Mutations in a minibinder against the bacterial ribonuclease P protein component

The surface of the ribonuclease P protein component covered by the binder comprised an exposed β-sheet, an adjoining helix and nearby loops, with aromatic and aliphatic side chains lying among lysines and arginines. The 80-residue binder met it through its second and third helices. All structures and binding outcomes here are computed predictions, not measurements, and would have to be checked by experiment.

Target sequence: MPNPSGKTFGFSKRHRLSSKRTIDGLFRKGEFRSRGYLKFRYRSTEEGYTRVVISISKRAGNSPQRNRIKRLIRESLRLSGHLHHRSIDCGIFITRAPQKPPTLAEIQGYIAWFFSHLPDESSTSVE

Starting binder sequence: GEEEARRVREESRGFIAAFRSILANPGSGTAKEDFVDLMEAHSELLDRVRQGSEEAKAAYRAARDEIYSLMTAIWFAIWQ

Backbone model:
């Protein structure tokens, strides 16, 4: 099932985004989705768990605001179990300041939408 | 057909030019926003190509490697 590096939930810091090969694969084989103020770039992998990078544009807020948004996204991913039930690489982006401070409920909703709209790994006609 | 393929070729060249523009000024205050928005627009082109003729797909494939190479380069220029 998961490899030994799966001991750390959700964010395989050793292998995400530091590799040109990983990033190249995300773009060449990935898909783009958006919901609310979250934008997602993802691809299916064989890793057995989901790896995530979160990138909040400076236009979305000052440093404390951006750090808070990152925490809300990570908490939503942790609470949902998505990181263990799907095998994808995923970038999660915010490029615009939300009109009001984001809430956990909003982010949970957008992330749930994203994962529920992924193709089934065994039955998806991804051509 | 050929008209569809010509349009795809023109749009793909437009994306190459737009990505090159971002890469030329990665310190721009809008670079991250512009890159993500451009990726979104590119995915819409991809959706149309996938439903298109083999000529359209071939036209896109001619530009595909450069587009993705630019995306990777931009990522490392503005996120890393």
């Amino acid at each position: 099932m998961p490899n030994p590096s799966g001991k750390t939930f959700g964010f395989s810091k050793r292998h995400r985004l530091s590799s040109k090969r990983t990033i190249d694969g995300l773009f060449r084989k990935g898909e783009f989705r958006s919901r609310g103020y979250l934008k997602f770039r993802y691809r299916s992998t064989e890793e057995g768990y989901t790896r995530v990078v979160i990138s909040i544009s400076k236009r979305a807020g000052n440093s404390p605001q951006r750090n808070r948004i990152k925490r809300l996204i990570r908490e939503s991913l942790r609470l949902s179990g998505h990181l263990h039930h799907r095998s994808i690489d995923c970038g999660i982006f915010i490029t615009r300041a939300p009109q009001k401070p984001p809430t956990l409920a909003e982010i949970q909703g957008y992330i749930a939408w994203f994962f529920s709209h992924l193709p089934d790994e065994s039955s998806t006609s991804v051509e | 057909g050929e008209e569809e393929a010509r349009r795809v070729r023109e749009e793909s060249r437009g994306f190459i030019a737009a990505f090159r523009s971002i890469l030329a000024n990665p310190g721009s205050g809008t670079a991250k926003e512009d890159f993500v928005d451009l990726m979104e627009a590119h995915s819409e082109l991809l959706d149309r190509v996938r439903q298109g003729s083999e000529e359209a797909k071939a036209a896109y494939r001619a530009a595909r490697d450069e587009i993705y190479s630019l995306m990777t380069a931009i990522w490392f220029a503005i996120w890393q």

Each design was made from, and compared with, the best one so far, termed the reference. Initially this was the starting binder.

Y68R+F76D replaced two aromatics on helix 3: Tyr68, which lay against target Phe27 and Arg28, and Phe76, which touched target Lys20 and Ile23. The design ranked far lower and could not be placed reliably on the target. Two charges in place of packed rings probably disrupted the nonpolar contact.

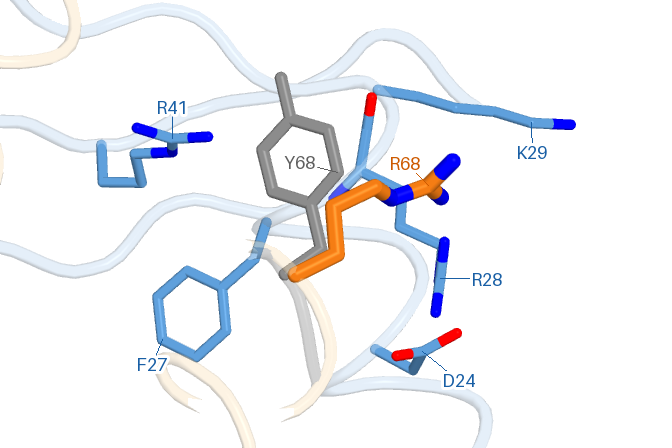
Y68R overlaid on the earlier pose near target Phe27 and Arg28, with the old side chain gray, the new one orange and target residues blue. Each close-up shows one of several predicted models, with close polar atoms joined by dashes; the discussion ignores those that don't recur across predictions.

E40R+R50P+Y68F altered Tyr68 along with Glu40, which contacted target Phe32, Ser34 and Lys39, and Arg50, which paired with target Glu31. Computed binding went down sharply, and no dependable complex emerged. Arginine could have repelled target Lys39 and proline could have distorted helix 2, so the effect of removing the tyrosine hydroxyl remained unknown.

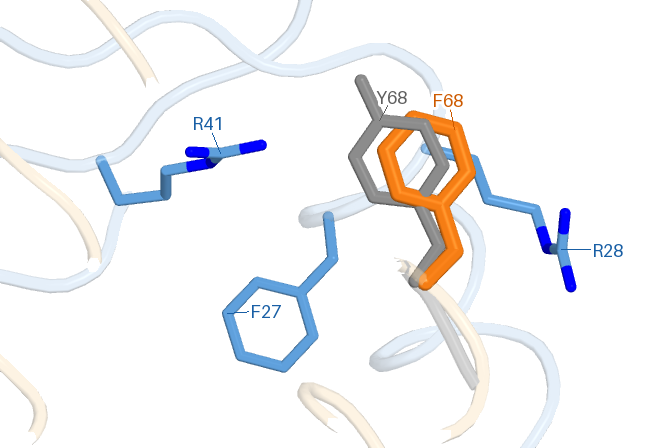
Y68F overlaid on the earlier pose near target Phe27, Arg28 and Arg41.

E33D+E40M changed two helix 2 glutamates, which formed salt bridges with target Arg59 and Lys39, respectively. The pair was predicted to be strongly deleterious. Asp33 kept its bridge and hydrogen-bonded to target Ser57, whereas Met40 offered only packing, and Arg50 lost its bridge to target Glu31. The missing polar contacts may have contributed.

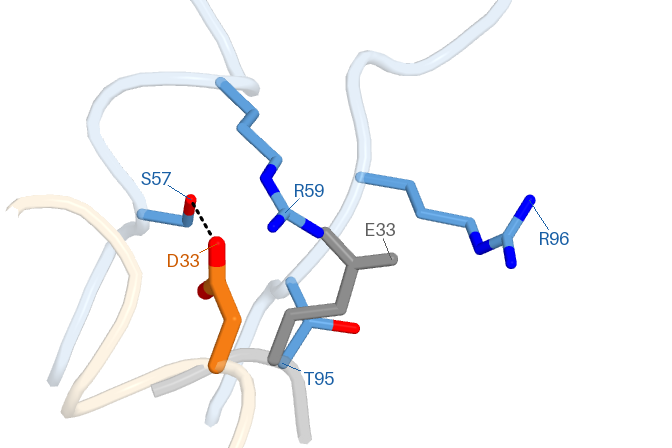
E33D beside target Ser57, Arg59 and Thr95.

E33V+R64S replaced Glu33, which touched target Thr95 as well as Arg59, and Arg64, which had no lasting target contact. This design ranked higher and became the reference. Val33 packed against the same two residues without a salt bridge, Ser64 made no steady contact, and Glu40 lost its hydrogen bond to target Ser34. Nonpolar packing may have suited position 33, or removing an arginine may have eased approach to a basic target.

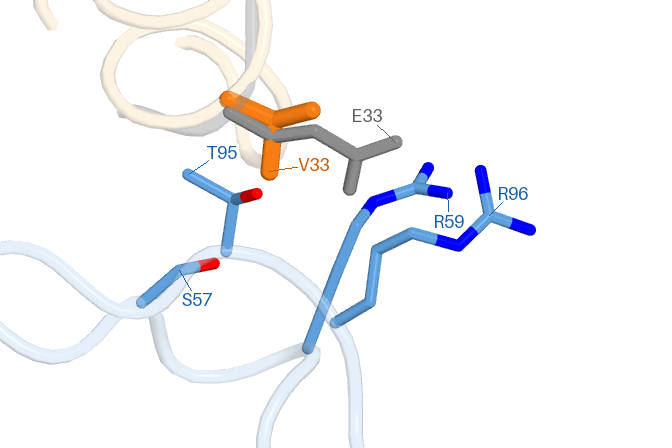
E33V beside target Arg59 and Thr95.

In K32Q+H42Q+W79F, the outgoing Lys32 only grazed target Ser55, Ile56 and Thr95, His42 had no stable partner, and Trp79 lay along target residues 53–55. The combination was predicted to boost binding and was carried forward. Gln32 packed against target Ser57 and hydrogen-bonded to the Lys58 backbone, Gln42 bonded to target Arg41, and Phe79 rested on target Ser55. Trading a positive charge for a neutral hydrogen-bonding group plausibly helped, although no mutation was tested alone.

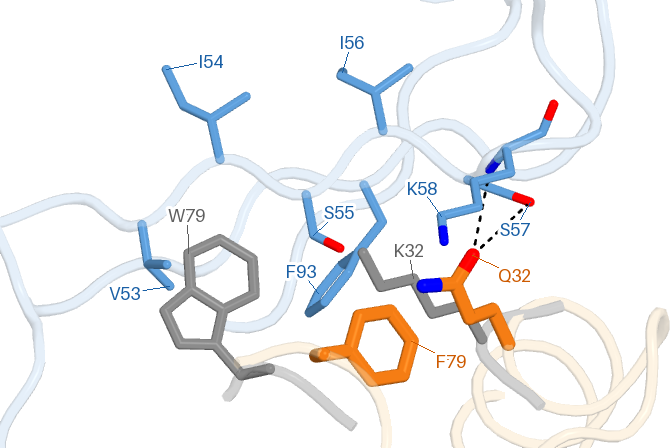
W79F and K32Q near target Ser55, Ser57 and Lys58.

W75F+I78V reduced the size of Trp75, which sat among target Ile23, Phe27, Val53, Ser55 and Phe93, and of Ile78, which had no regular contact. Computed binding went up, making this the reference. Phe75 kept all four hydrophobic partners, Val78 stayed clear of the target, and Phe79 now reached target Phe93. The smaller ring may have let the neighboring phenylalanines settle together.

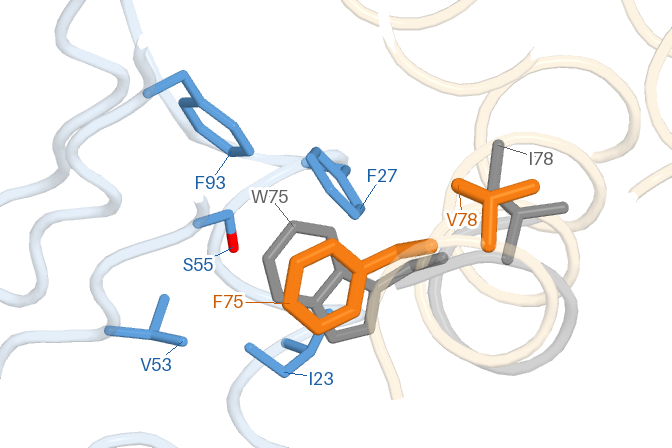
W75F among target Ile23, Phe27, Val53 and Phe93.

F75R+F76L exchanged the ring in that hydrophobic patch and the adjacent one on target Lys20 and Ile23. The mutations were predicted to diminish binding greatly, leaving no credible binding arrangement. Burying arginine among nonpolar residues was the likelier cause, though the leucine could not be judged separately.

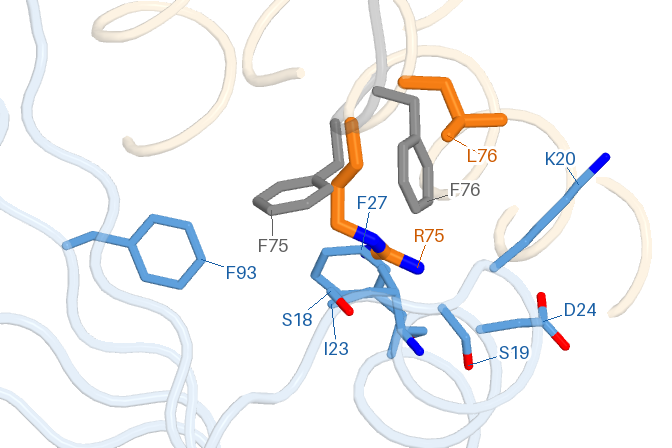
F75R and F76L overlaid on the earlier pose near target Lys20, Ile23, Phe27 and Phe93.

Y68N+F79H substituted Tyr68, on target Phe27 and Arg28, and Phe79, on target Ser55 and Phe93. The design ranked much lower. Asn68 touched only target Arg28, while His79 hydrogen-bonded to target Ser55 but left Phe93. Ser69 also lost its bond to target Arg28. The added polar contact apparently could not replace two aromatic pairings.

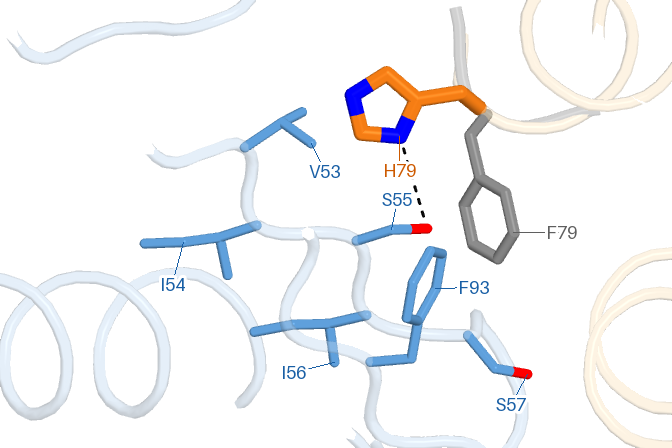
F79H near target Ser55 and Phe93.

Q32Y+F79L changed Phe79 together with Gln32, the partner of target Ser57 and Lys58. The effect was predicted to be neutral, and the reference was retained. Tyr32 packed broadly and hydrogen-bonded to target Ser55 and Ile56, and Leu79 still touched target Phe93. These gains may have been offset by losses elsewhere, including the bridge from Glu40 to target Lys39.

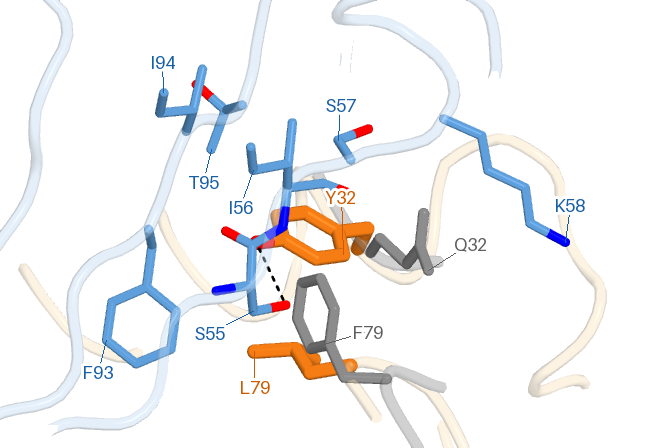
Q32Y and F79L near target Ser55, Ile56, Ser57 and Phe93.

T30N+F79L combined the same replacement of Phe79 with one of Thr30, which only brushed target Arg59. Computed binding was essentially unchanged. Asn30 hydrogen-bonded to that arginine and Leu79 packed on target Ser55 and Phe93, although Phe75 lost touch with the latter. This second result with leucine suggested that position 79 did not require a ring.

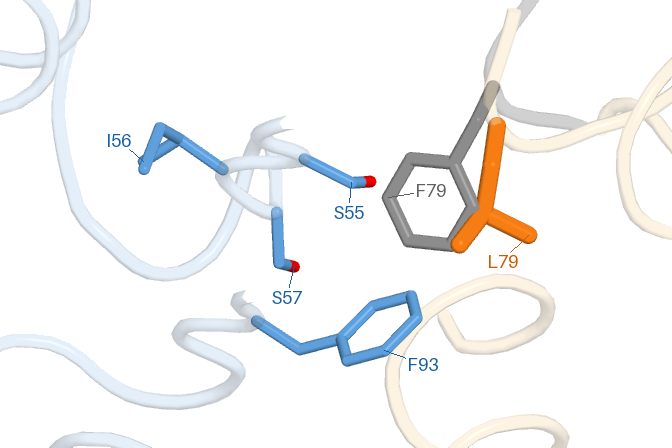
F79L near target Ser55 and Phe93.

T30S+Q42H shortened the marginally contacting Thr30 and reverted Gln42, which bonded to target Arg41. The design ranked level with the reference. Ser30 remained peripheral, His42 lost the hydrogen bond, and Arg50 regained its bridge to target Glu31. The bond from position 42 therefore appeared dispensable or readily compensated.

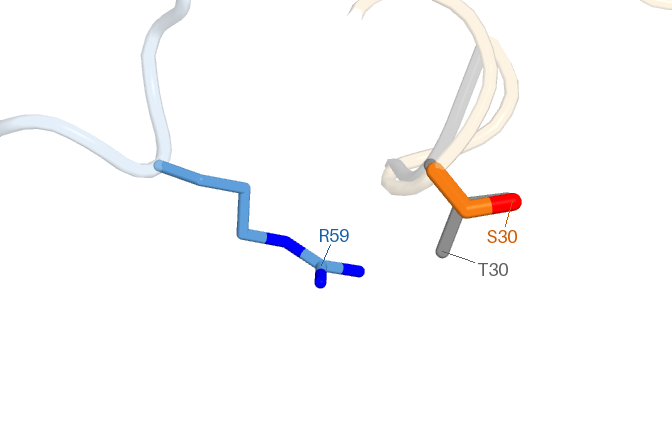
T30S beside target Arg59.

D65E+S69R+F79Y altered Asp65 and Ser69, which held target Arg28 by a salt bridge and a hydrogen bond, plus Phe79 on target Ser55 and Phe93. The set was predicted to be deleterious. Glu65 preserved the bridge, but Arg69 found no partner, Tyr79 left target Phe93 for Ile56 and Ser57, and Gln32 lost its contacts. Like charge near target Arg28 or crowding by the new hydroxyl could have been responsible.

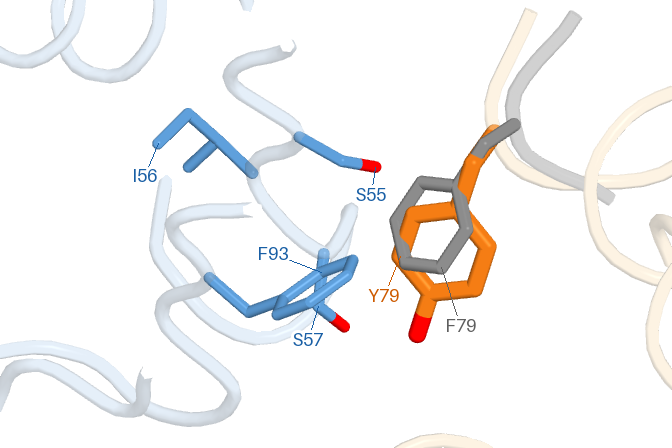
F79Y near target Ser55, Ile56, Ser57 and Phe93.

V33E+F75W restored the starting residues in place of Val33, on target Arg59 and Thr95, and Phe75, in the hydrophobic patch. Computed binding went down. Glu33 nevertheless bridged to target Arg59 and Arg96, and Trp75 kept the same four partners, so the contacts offered no clear explanation. The result did agree with the earlier gains that included the opposite mutations.

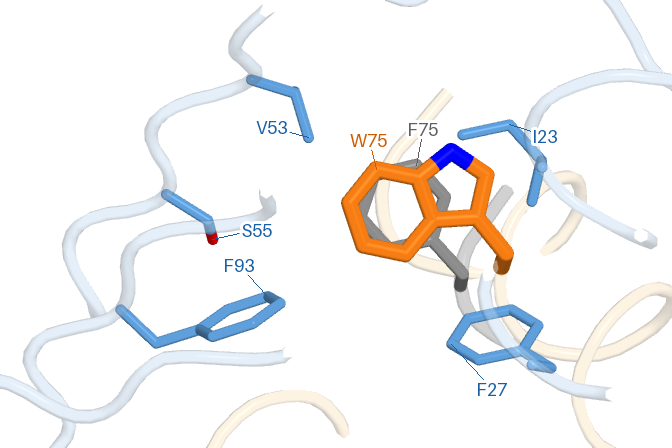
F75W among target Ile23, Phe27, Val53 and Phe93.

Q32S+E40A+D65L replaced Gln32, bonded to the target Lys58 backbone, and the acids paired with target Lys39 and Arg28. This design ranked far lower. Ser32 bonded to target Ser57, but Ala40 merely touched target Phe32 and Leu65 hardly reached target Arg28. Asp37 and Ser69 also lost their links to target Arg96 and Arg28, so weaker charge complementarity was a likely cause.

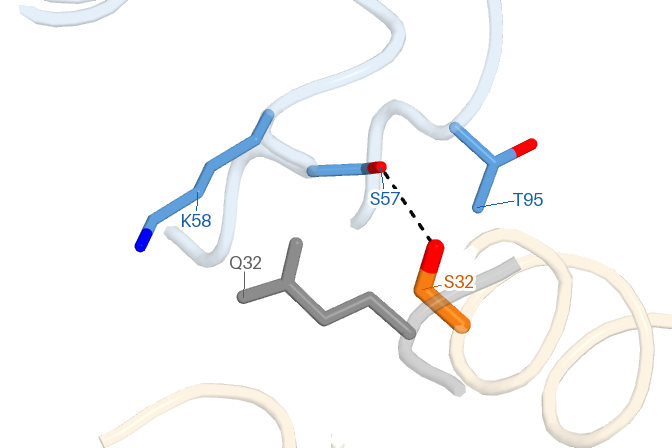
Q32S near target Ser57, Lys58 and Thr95.

M39E+M71F changed Met39, nestled against target Phe27, Phe32, Arg41 and Phe93, and Met71, also on target Phe27. The pair was predicted to diminish binding severely, and the binder's placement became uncertain. A carboxylate among three phenylalanines was probably costly despite the nearby arginine, and the rigid ring at 71 may have added crowding.

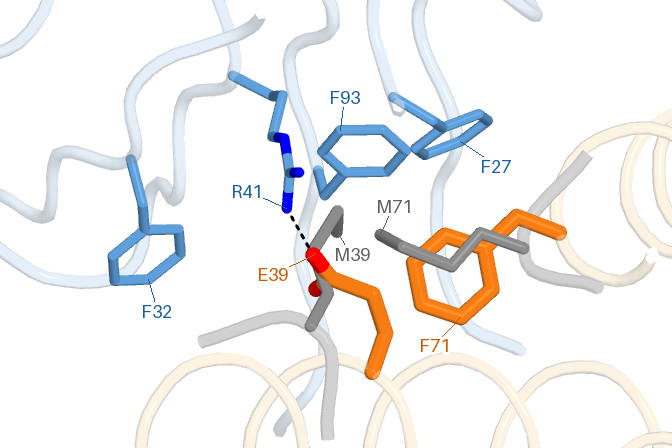
M39E and M71F near target Phe27, Phe32, Arg41 and Phe93.

D65A+F75M+F76W removed the acid paired with target Arg28 and exchanged both rings flanking target Ile23. Computed binding went down steeply. Met75 kept the partners of Phe75, but Trp76 left target Ile23 while gaining Ser19, and neither Ala65 nor Ser69 held target Arg28. Release of that arginine and poorer hydrophobic packing could both have mattered.

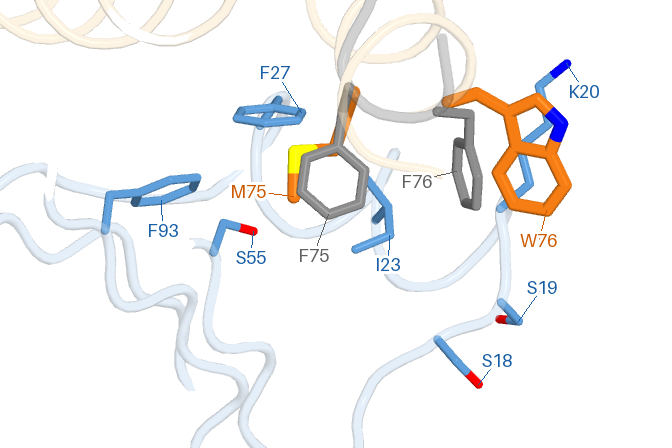
F75M and F76W near target Ser19, Lys20, Ile23 and Phe27.

D37Q+T72F+F75N replaced Asp37, paired with target Arg96, Thr72, which touched target Lys20 and hydrogen-bonded to Asp24, and Phe75 in the hydrophobic patch. The combination was predicted to be highly deleterious and yielded no trustworthy complex. A bulky ring may have clashed with the target helix, while asparagine would have filled the patch poorly.

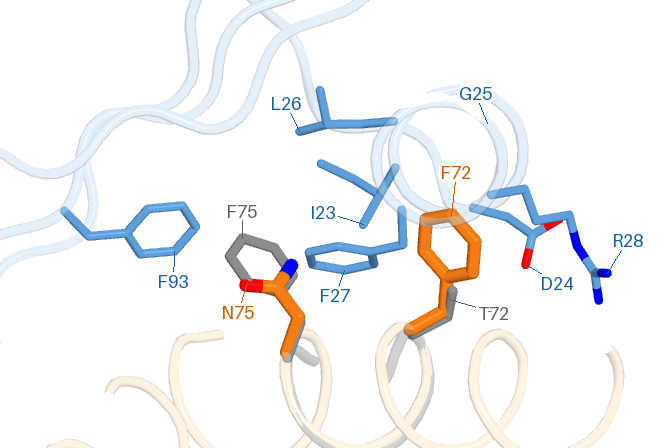
T72F and F75N overlaid on the earlier pose near target Ile23, Asp24, Phe27 and Phe93.

G29E+D37Y changed the loop residue Gly29, whose backbone bonded to target Arg59, and Asp37, the partner of target Arg96. The mutations were predicted to be neutral and were not adopted. Glu29 only skimmed target Arg59 and Tyr37 made no persistent contact, suggesting that both original interactions contributed little.

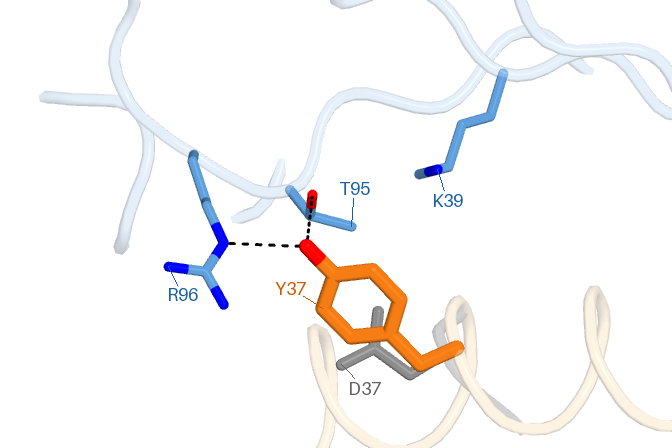
D37Y near target Lys39, Thr95 and Arg96.

The best design overall was the reference established by W75F+I78V, carrying K32Q+E33V+H42Q+R64S+W75F+I78V+W79F. It ranked far higher than the starting binder, and its interface was predicted with confidence.

Final binder sequence: GEEEARRVREESRGFIAAFRSILANPGSGTAQVDFVDLMEAQSELLDRVRQGSEEAKAAYRAASDEIYSLMTAIFFAVFQ

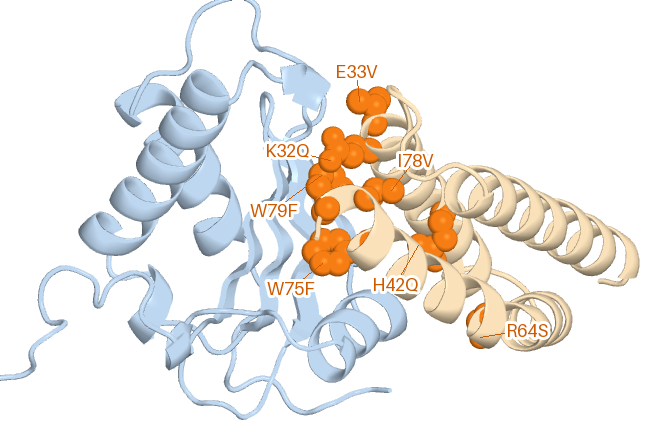
The final complex, with the target pale blue, the binder pale orange and side chains differing from the start shown as orange spheres.

The predictions favored a hydrophobic center over target Ile23, Phe27, Phe32, Val53 and Phe93, supplied by binder Met39, Tyr68, Met71, Phe75 and Phe76. Phenylalanine was preferred to tryptophan at 75, and phenylalanine or leucine served at 79. Around this center, they favored binder acids at 40 and 65 facing target Lys39 and Arg28, with small hydroxyl-bearing residues at 69 and 72 bonding to target Arg28 and Asp24. Near target Ser57 to Arg59, they favored an uncharged hydrogen-bonding residue at binder position 32 and valine at 33, while positions 29, 30, 37 and 42 tolerated change.

Because mutations always came in groups, these preferences remained inferences. The predictions argued against placing charged or small polar side chains in the center, removing the acids at 40 and 65, or setting arginine opposite the target's basic residues. Extra salt bridges or hydrogen bonds at the edge did not in themselves ensure higher computed binding.